# A nanobody against a PIN domain protein

A phenylalanine on a helix, with acidic side chains close by, marks the site on this target, a PIN domain protein from Spirochaetota. The binder is a nanobody, mutated in rounds that each start from the best design so far, the parent sequence. Structures and effects on binding are not measured, but computed from a structure prediction model's assessment of the interface.

Target sequence: MSFEIESKLLIQEQIKKGYFNLVWSFILDFENEENPYEDIKESVKNWKKISKEFVQPEDVIRIKANELRKKYGFGAKDSLHISCALYSQCDYLLTTDKKMIKKGLSLNHIKILNPIQFVAQMEEENDQ

Starting nanobody: EVQLVESGGGLVQAGGSLRLSCVASGITFGGDFMAWYRQPPGNERDWVATILGGFTYYADSVKGRFTVSRDNAKNTLYLQMNSLEPEDTATYYCWDFDYDIWGQGTLVTVSS

Co-folded model of the target and the binder:
């Protein structure tokens, strides 16, 4: 089992125990629908089931996403993910997209990390 | 070149139904992500409904009364509006995500 899979399982358990609030969104639904592998689709649906909030495609989401595209050069779908996370005041956006993580270093109000990086940071904060 | 044209608006009594259409021209639909918005007189534009792949999403104010659907063969997005209320009076706009374009709108007036 890879470190990424183990990190995702740990994060999922922490959400179930109430230590983190997971926010789900319409753009996550769309990306999961595009996945051709049914067992992965079902695994992703388990994440949605444990979420505390669902972000709908309200106009404020569209407006902010367009700003992110123009100002920071994010791709169209990435800008929607970030816009949804900002709308819900998320502390973190978790992704395996290395380009998104790198571009996200310029943002001040959200940290864009992969699950392994997130678990490592979570352990540092717990040791404080 | 790429245009969205809304139609189907008009005057309807409260409790009535109306079906709006949005036809894309100059391309096949840009993607799986399209939406309906509305602008009530003197107010800001509000989100109404979204179709995204196989998913549909609705504003709380229209949920259960409105249905968004798509006919890819006709290159057309629909909004079925049932149980219309005077508060639904607005100019309704179609929007396509990939091209970030809007139609010119179609006026819906719901009389009491």
């Amino acid at each position: 089992m890879s470190f990424e899979i183990e990190s995702k399982l740990l994060i999922q358990e922490q959400i179930k125990k109430g230590y983190f609030n997971l926010v789900w969104s319409f753009i996550l639904d769309f990306e999961n629908e595009e996945n051709p592998y049914e067992d992965i689709k079902e695994s992703v649906k388990n994440w949605k089931k444990i979420s505390k909030e669902f972000v709908q495609p309200e106009d404020v989401i569209r407006i902010k996403a367009n700003e992110l595209r123009k100002k920071y050069g994010f791709g169209a779908k990435d800008s929607l993910h970030i816009s949804c996370a900002l709308y819900s005041q998320c502390d973190y956006l978790l992704t395996t997209d290395k380009k998104m993580i790198k571009k996200g270093l310029s943002l001040n109000h959200i940290k864009i990390l992969n699950p392994i990086q997130f678990v490592a940071q979570m352990e540092e904060e717990n040791d404080q | 070149e790429v245009q969205l044209v809304e139609s189907g608006g008009g005057l309807v009594q409260a409790g009535g139904s109306l079906r709006l259409s949005c036809v894309a021209s100059g391309i096949t639909f840009g993607g799986d992500f399209m939406a309906w918005y509305r602008q009530p007189p003197g107010n800001e534009r509000d989100w109404v409904a979204t179709i995204l792949g196989g998913f549909t999403y609705y504003a709380d104010s229209v949920k259960g009364r409105f249905t968004v659907s798509r006919d890819n063969a006709k290159n057309t997005l629909y909004l079925q509006m049932n149980s219309l209320e005077p508060e639904d009076t607005a100019t309704y706009y179609c929007w396509d995500f990939d091209y970030d374009i809007w139609g010119q709108g179609t006026l819906v007036t719901v009389s009491s």

Numbering runs sequentially along each chain, without an antibody scheme. The phenylalanine is target F26, initially surrounded by binder F33, L52 and Y57.

## Round 1: F97I

Binder F97, in CDR3, rests against target A76 and L80. With isoleucine in its place, computed binding goes down. I97 keeps only the L80 contact, probably because a short, branched side chain cannot span the patch as a ring does.

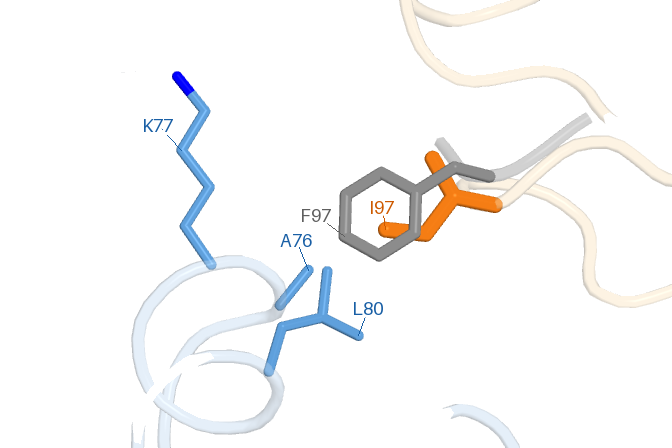
F97I beside target A76, K77 and L80, with the old side chain gray, the new one orange and target residues blue. Throughout, dashed lines are the polar contacts of just the one model drawn; some don't hold up in repeat predictions, and the text doesn't count them.

## Round 2: L52I and F55L

In CDR2, binder L52 touches target F26 and F30, while F55 lies against target D29 and E33. The double mutant is more likely to bind, by the model, and becomes the parent sequence.

I52 holds both target rings, and L55 adds F30 to the earlier contacts. Elsewhere, binder F97 gains a backbone hydrogen bond to target R69. A closer nonpolar fit around F30 may help, though neither mutation can be credited alone.

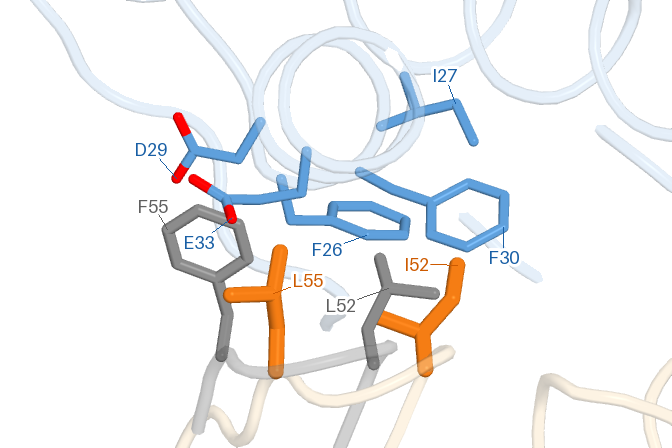
L52I and F55L with target F26, I27, D29, F30 and E33.

## Round 3: W95K and F97V

Binder W95, in CDR3, leans on target R62, and F97 meets target R69, A76 and L80. Computed binding falls steeply when both are replaced. The model cannot place this variant reliably, so its contacts are unknown. Removing two rings and bringing a positive charge toward R62 are both plausible costs.

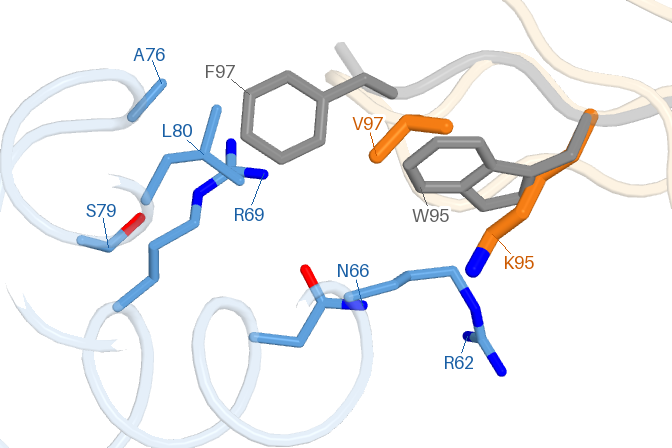
W95K and F97V, laid onto the earlier design's pose, near target R62, R69, A76 and L80.

## Round 4: G53N

Binder G53, in CDR2, only grazes target F30. Asparagine here lowers computed binding. N53 settles against F30, but two hydrogen bonds disappear, from binder F97 to target R69 and from binder D100 to target N66. The added side chain may shift the nanobody enough to loosen CDR3.

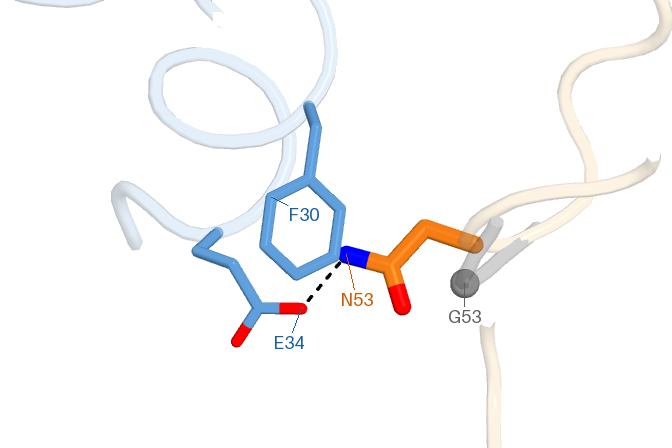
G53N beside target F30 and E34.

## Round 5: Y57W

Binder Y57, in CDR2, nestles among target F26, F54 and P57 and hydrogen-bonds to D29. By the model, the tryptophan variant is far less likely to bind. No dependable pose emerges, but tryptophan is bulkier and lacks the hydroxyl, so it probably suits this partly polar niche poorly.

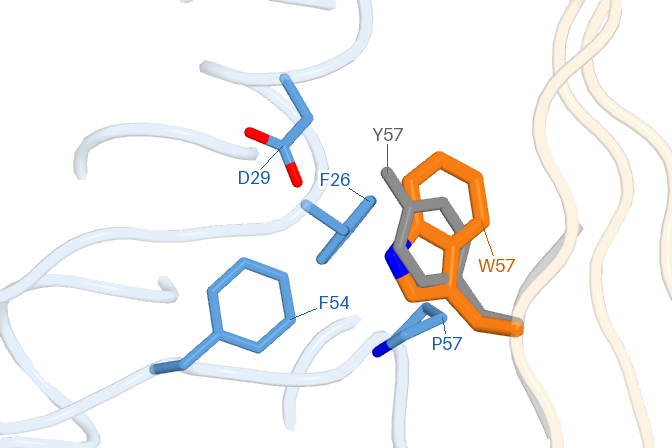
Y57W among target F26, D29, F54 and P57.

## Round 6: L55N

Binder L55 lies across target D29, F30 and E33. Exchanging it for the similarly sized asparagine sends computed binding down.

N55 and the backbone of binder G54 both hydrogen-bond to target E33. However, position 55 leaves D29 and F30, binder I52 leaves target F26, and the CDR3 bonds to target N66 and R69 vanish. The new polar contacts apparently do not repay these losses.

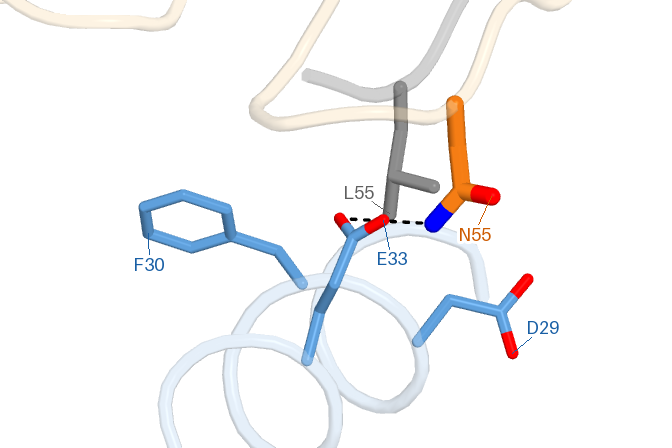
L55N with target D29, F30 and E33.

## Round 7: L55R and D100Q

Binder L55 again starts against target D29, F30 and E33, while D100, in CDR3, hydrogen-bonds to target N66. Together the mutations produce a large drop in computed binding.

R55 forms a salt bridge with E33 but gives up D29 and F30 and approaches the positive target residues K45 and K48. Q100 merely brushes target R69, and binder F97 loses its bond to R69 while gaining contact with target K77. Repulsion and lost contacts could both contribute, and the two mutations cannot be separated.

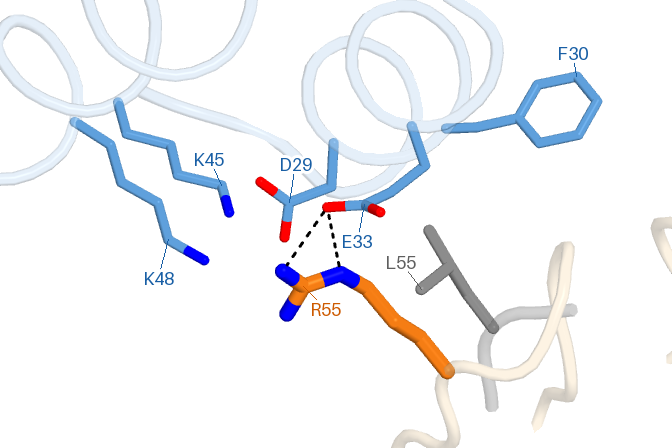
L55R near target D29, F30, E33, K45 and K48.

## Round 8: F33L and D100S

Binder F33, in CDR1, touches target F26 and L80, and D100 has its bond to target N66. Computed binding stays about level, so the parent sequence is retained.

L33 touches only F26, and S100 scarcely reaches N66. Meanwhile binder Y37 meets target R62, binder F97 meets target A65, and binder D98 gains a backbone hydrogen bond to target R69. Gains and losses may cancel.

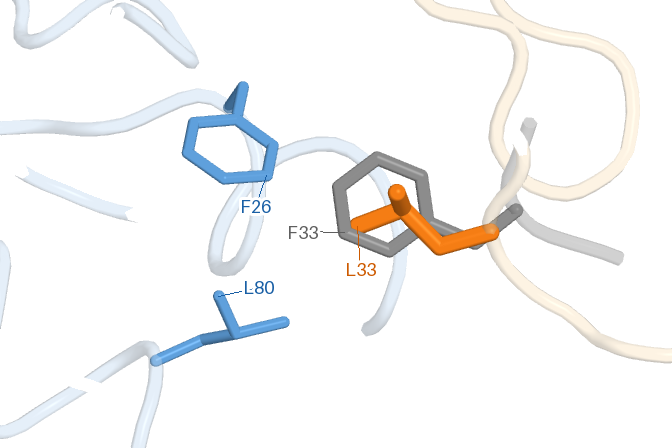
F33L beside target F26 and L80.

## Round 9: Y57I

Isoleucine replaces binder Y57, whose ring meets target F26, F54 and P57 and which bonds to D29. Computed binding goes down sharply, and the model finds no convincing placement. Nonpolar character alone seems unable to replace a flat ring with a hydrogen-bonding tip.

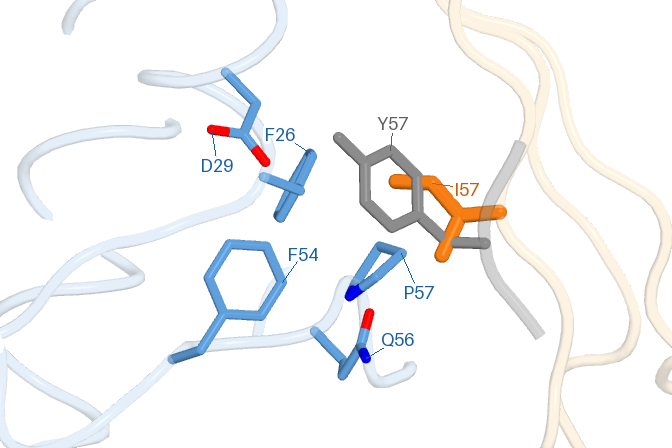
Y57I with target F26, D29, F54, Q56 and P57.

## Round 10: Y57D

The same binder tyrosine, partner of target D29 and neighbor of two target phenylalanines, now becomes aspartate. The model rates binding as much less likely and leaves the pose uncertain. A short carboxylate would presumably forfeit the ring's packing and could repel D29.

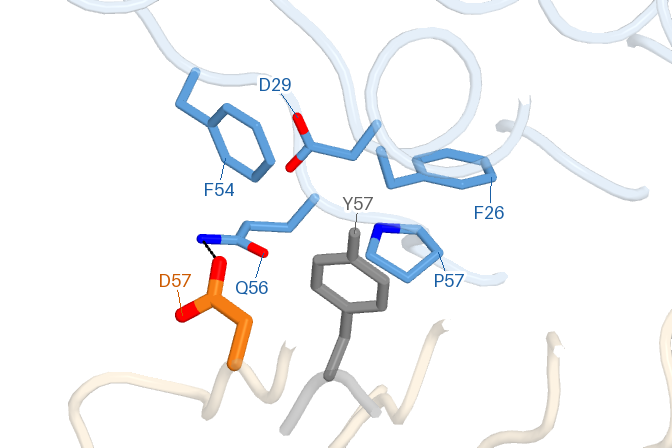
Y57D with target F26, D29, F54, Q56 and P57.

## Round 11: F33L

Binder F33, against target F26 and L80, now changes alone. Computed binding goes up, and L33 enters the parent sequence.

Leucine keeps F26 and releases L80. As in round 8, binder Y37 reaches target R62 and binder D98 bonds to target R69, but here binder D100 also forms a salt bridge with target K70. The smaller side chain may let neighboring parts of the interface close up. The comparison suggests that D100S offset this benefit earlier.

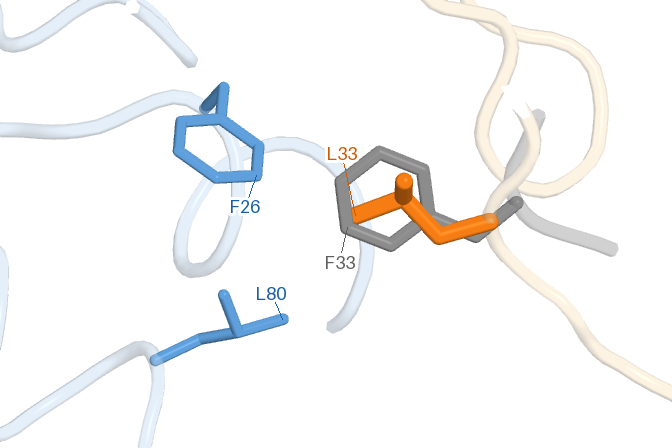
F33L with target F26 and L80.

## Round 12: G53K

Lysine replaces binder G53, which has only glancing contact with target F30. The variant is far less likely to bind, by the model.

K53 lies against target E33 and E34, and binder F97 reaches target K77. Yet binder L55 leaves F30, and framework Y37 loses both its hydrogen bond to target D59 and its contact with R62. As with asparagine, a side chain here seems to displace the nanobody, even when its charge complements the surface.

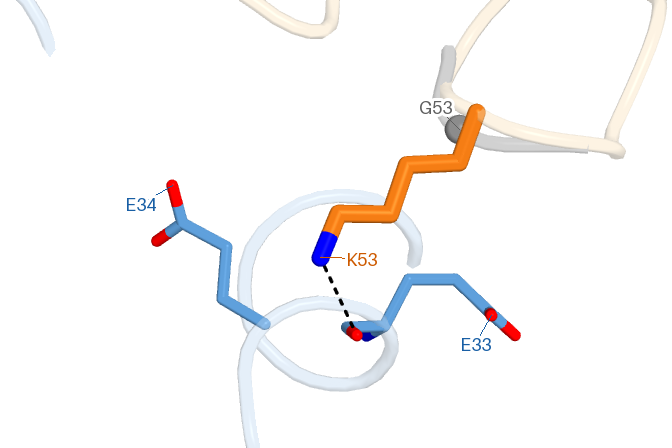
G53K near target E33 and E34, with the old binder laid onto the new pose.

## Round 13: F97Y

Binder F97 sits against target R69, A76 and L80, with a backbone hydrogen bond to R69. Adding a hydroxyl raises computed binding, and Y97 is carried forward.

Tyrosine preserves those contacts, touches target A65 and hydrogen-bonds to the backbone of A76, although binder Y37 slips off target R62. The likely advantage is a new polar anchor that costs none of the ring's packing.

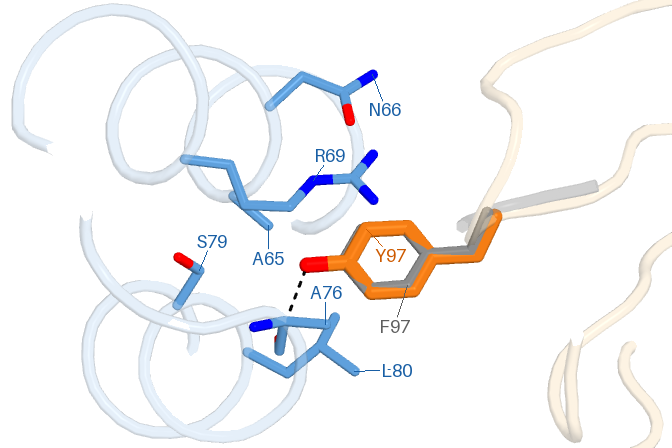
F97Y among target A65, N66, R69, A76, S79 and L80.

## Round 14: W95E

Binder W95, lying against target R62, becomes glutamate. A steep fall in computed binding follows.

E95 still touches R62 but makes no salt bridge. Binder Y37 regains R62 while losing its bond to target D59, and binder R45 brings a like charge near R62. Arginine often pairs well with an aromatic face, and an opposite charge appears to be no substitute here.

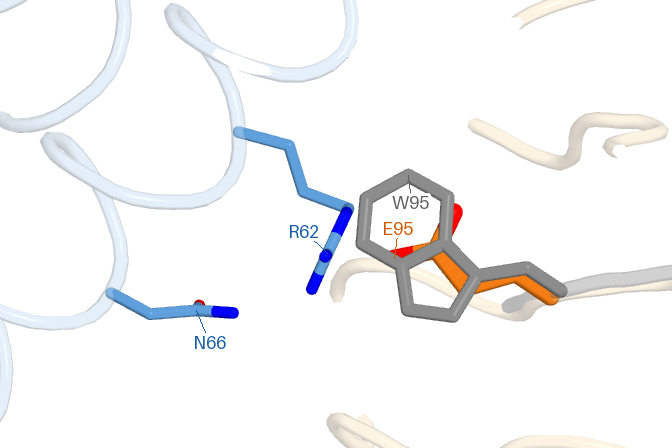
W95E beside target R62 and N66.

## Round 15: L33F and D98L

Binder L33 touches target F26, and D98, in CDR3, bonds through its backbone to target R69. The pair of mutations makes binding less likely in the model.

F33 recovers target L80, and L98 keeps the backbone bond, so the contacts do not explain the decline. Undoing round 11 is a plausible cause, but D98L may also contribute.

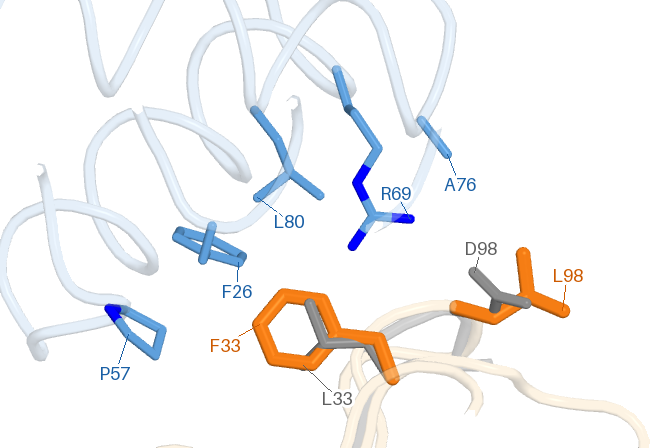
L33F and D98L with target F26, P57, R69, A76 and L80.

## Round 16: Y57W

Tryptophan is tried in the current parent sequence, where binder Y57 still meets target F26, F54 and P57 and bonds to D29. Computed binding goes down.

This time a pose is available. W57 keeps the nonpolar contacts but loses the bond to D29, and binder I52 parts from F26. This supports the inference that both tyrosine's hydroxyl and its size matter.

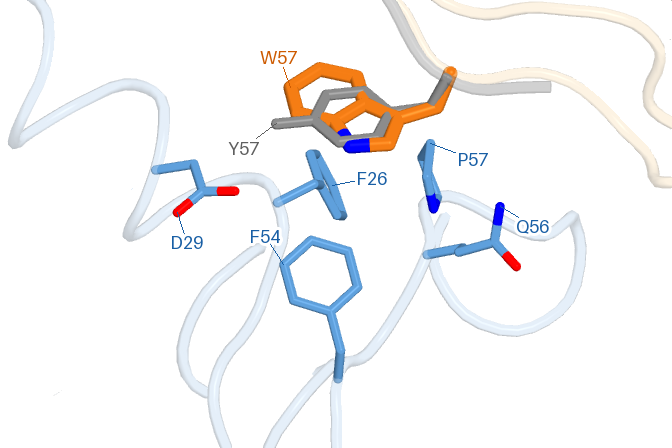
Y57W among target F26, D29, F54, Q56 and P57.

## The resulting design

The best design is that of round 13, carrying F33L, L52I, F55L and F97Y. By the model, it is far more likely to bind than the starting nanobody, and its interface is confidently predicted.

Final nanobody: EVQLVESGGGLVQAGGSLRLSCVASGITFGGDLMAWYRQPPGNERDWVATIIGGLTYYADSVKGRFTVSRDNAKNTLYLQMNSLEPEDTATYYCWDYDYDIWGQGTLVTVSS

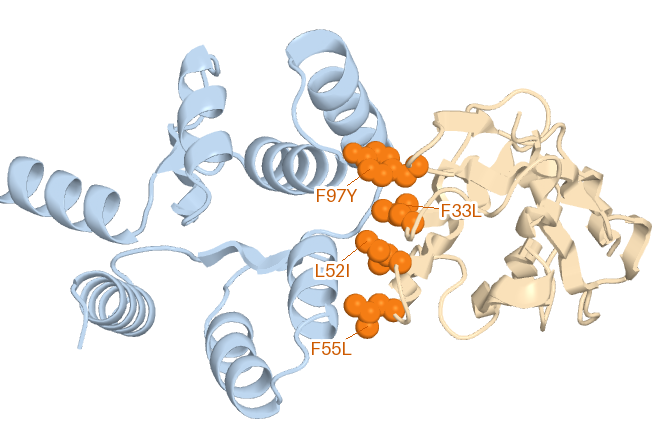
The whole final complex, with the target pale blue, the binder pale orange and side chains that differ from the start as orange spheres.

## What this target wants from a binder

The predictions favor three aromatic anchors on the binder. Y57 fits among target F26, F54 and P57 while bonding to D29, W95 covers target R62, and Y97 spans target A65, R69, A76 and L80 while bonding to the A76 backbone.

Around target F26 and F30, they favor medium-sized aliphatic side chains: binder L33, and I52 with L55, which were introduced only as a pair. Binder D100 appears worth keeping for target N66 and K70. Framework Y37, W47 and W102 support the interface along the target stretch from Q56 to R62, though none was varied.

The predictions disfavor adding a side chain at binder G53, making position 55 polar, replacing Y57, or removing the rings at 95 and 97. A new hydrogen bond or complementary charge is expected to help mainly when the surrounding packing survives.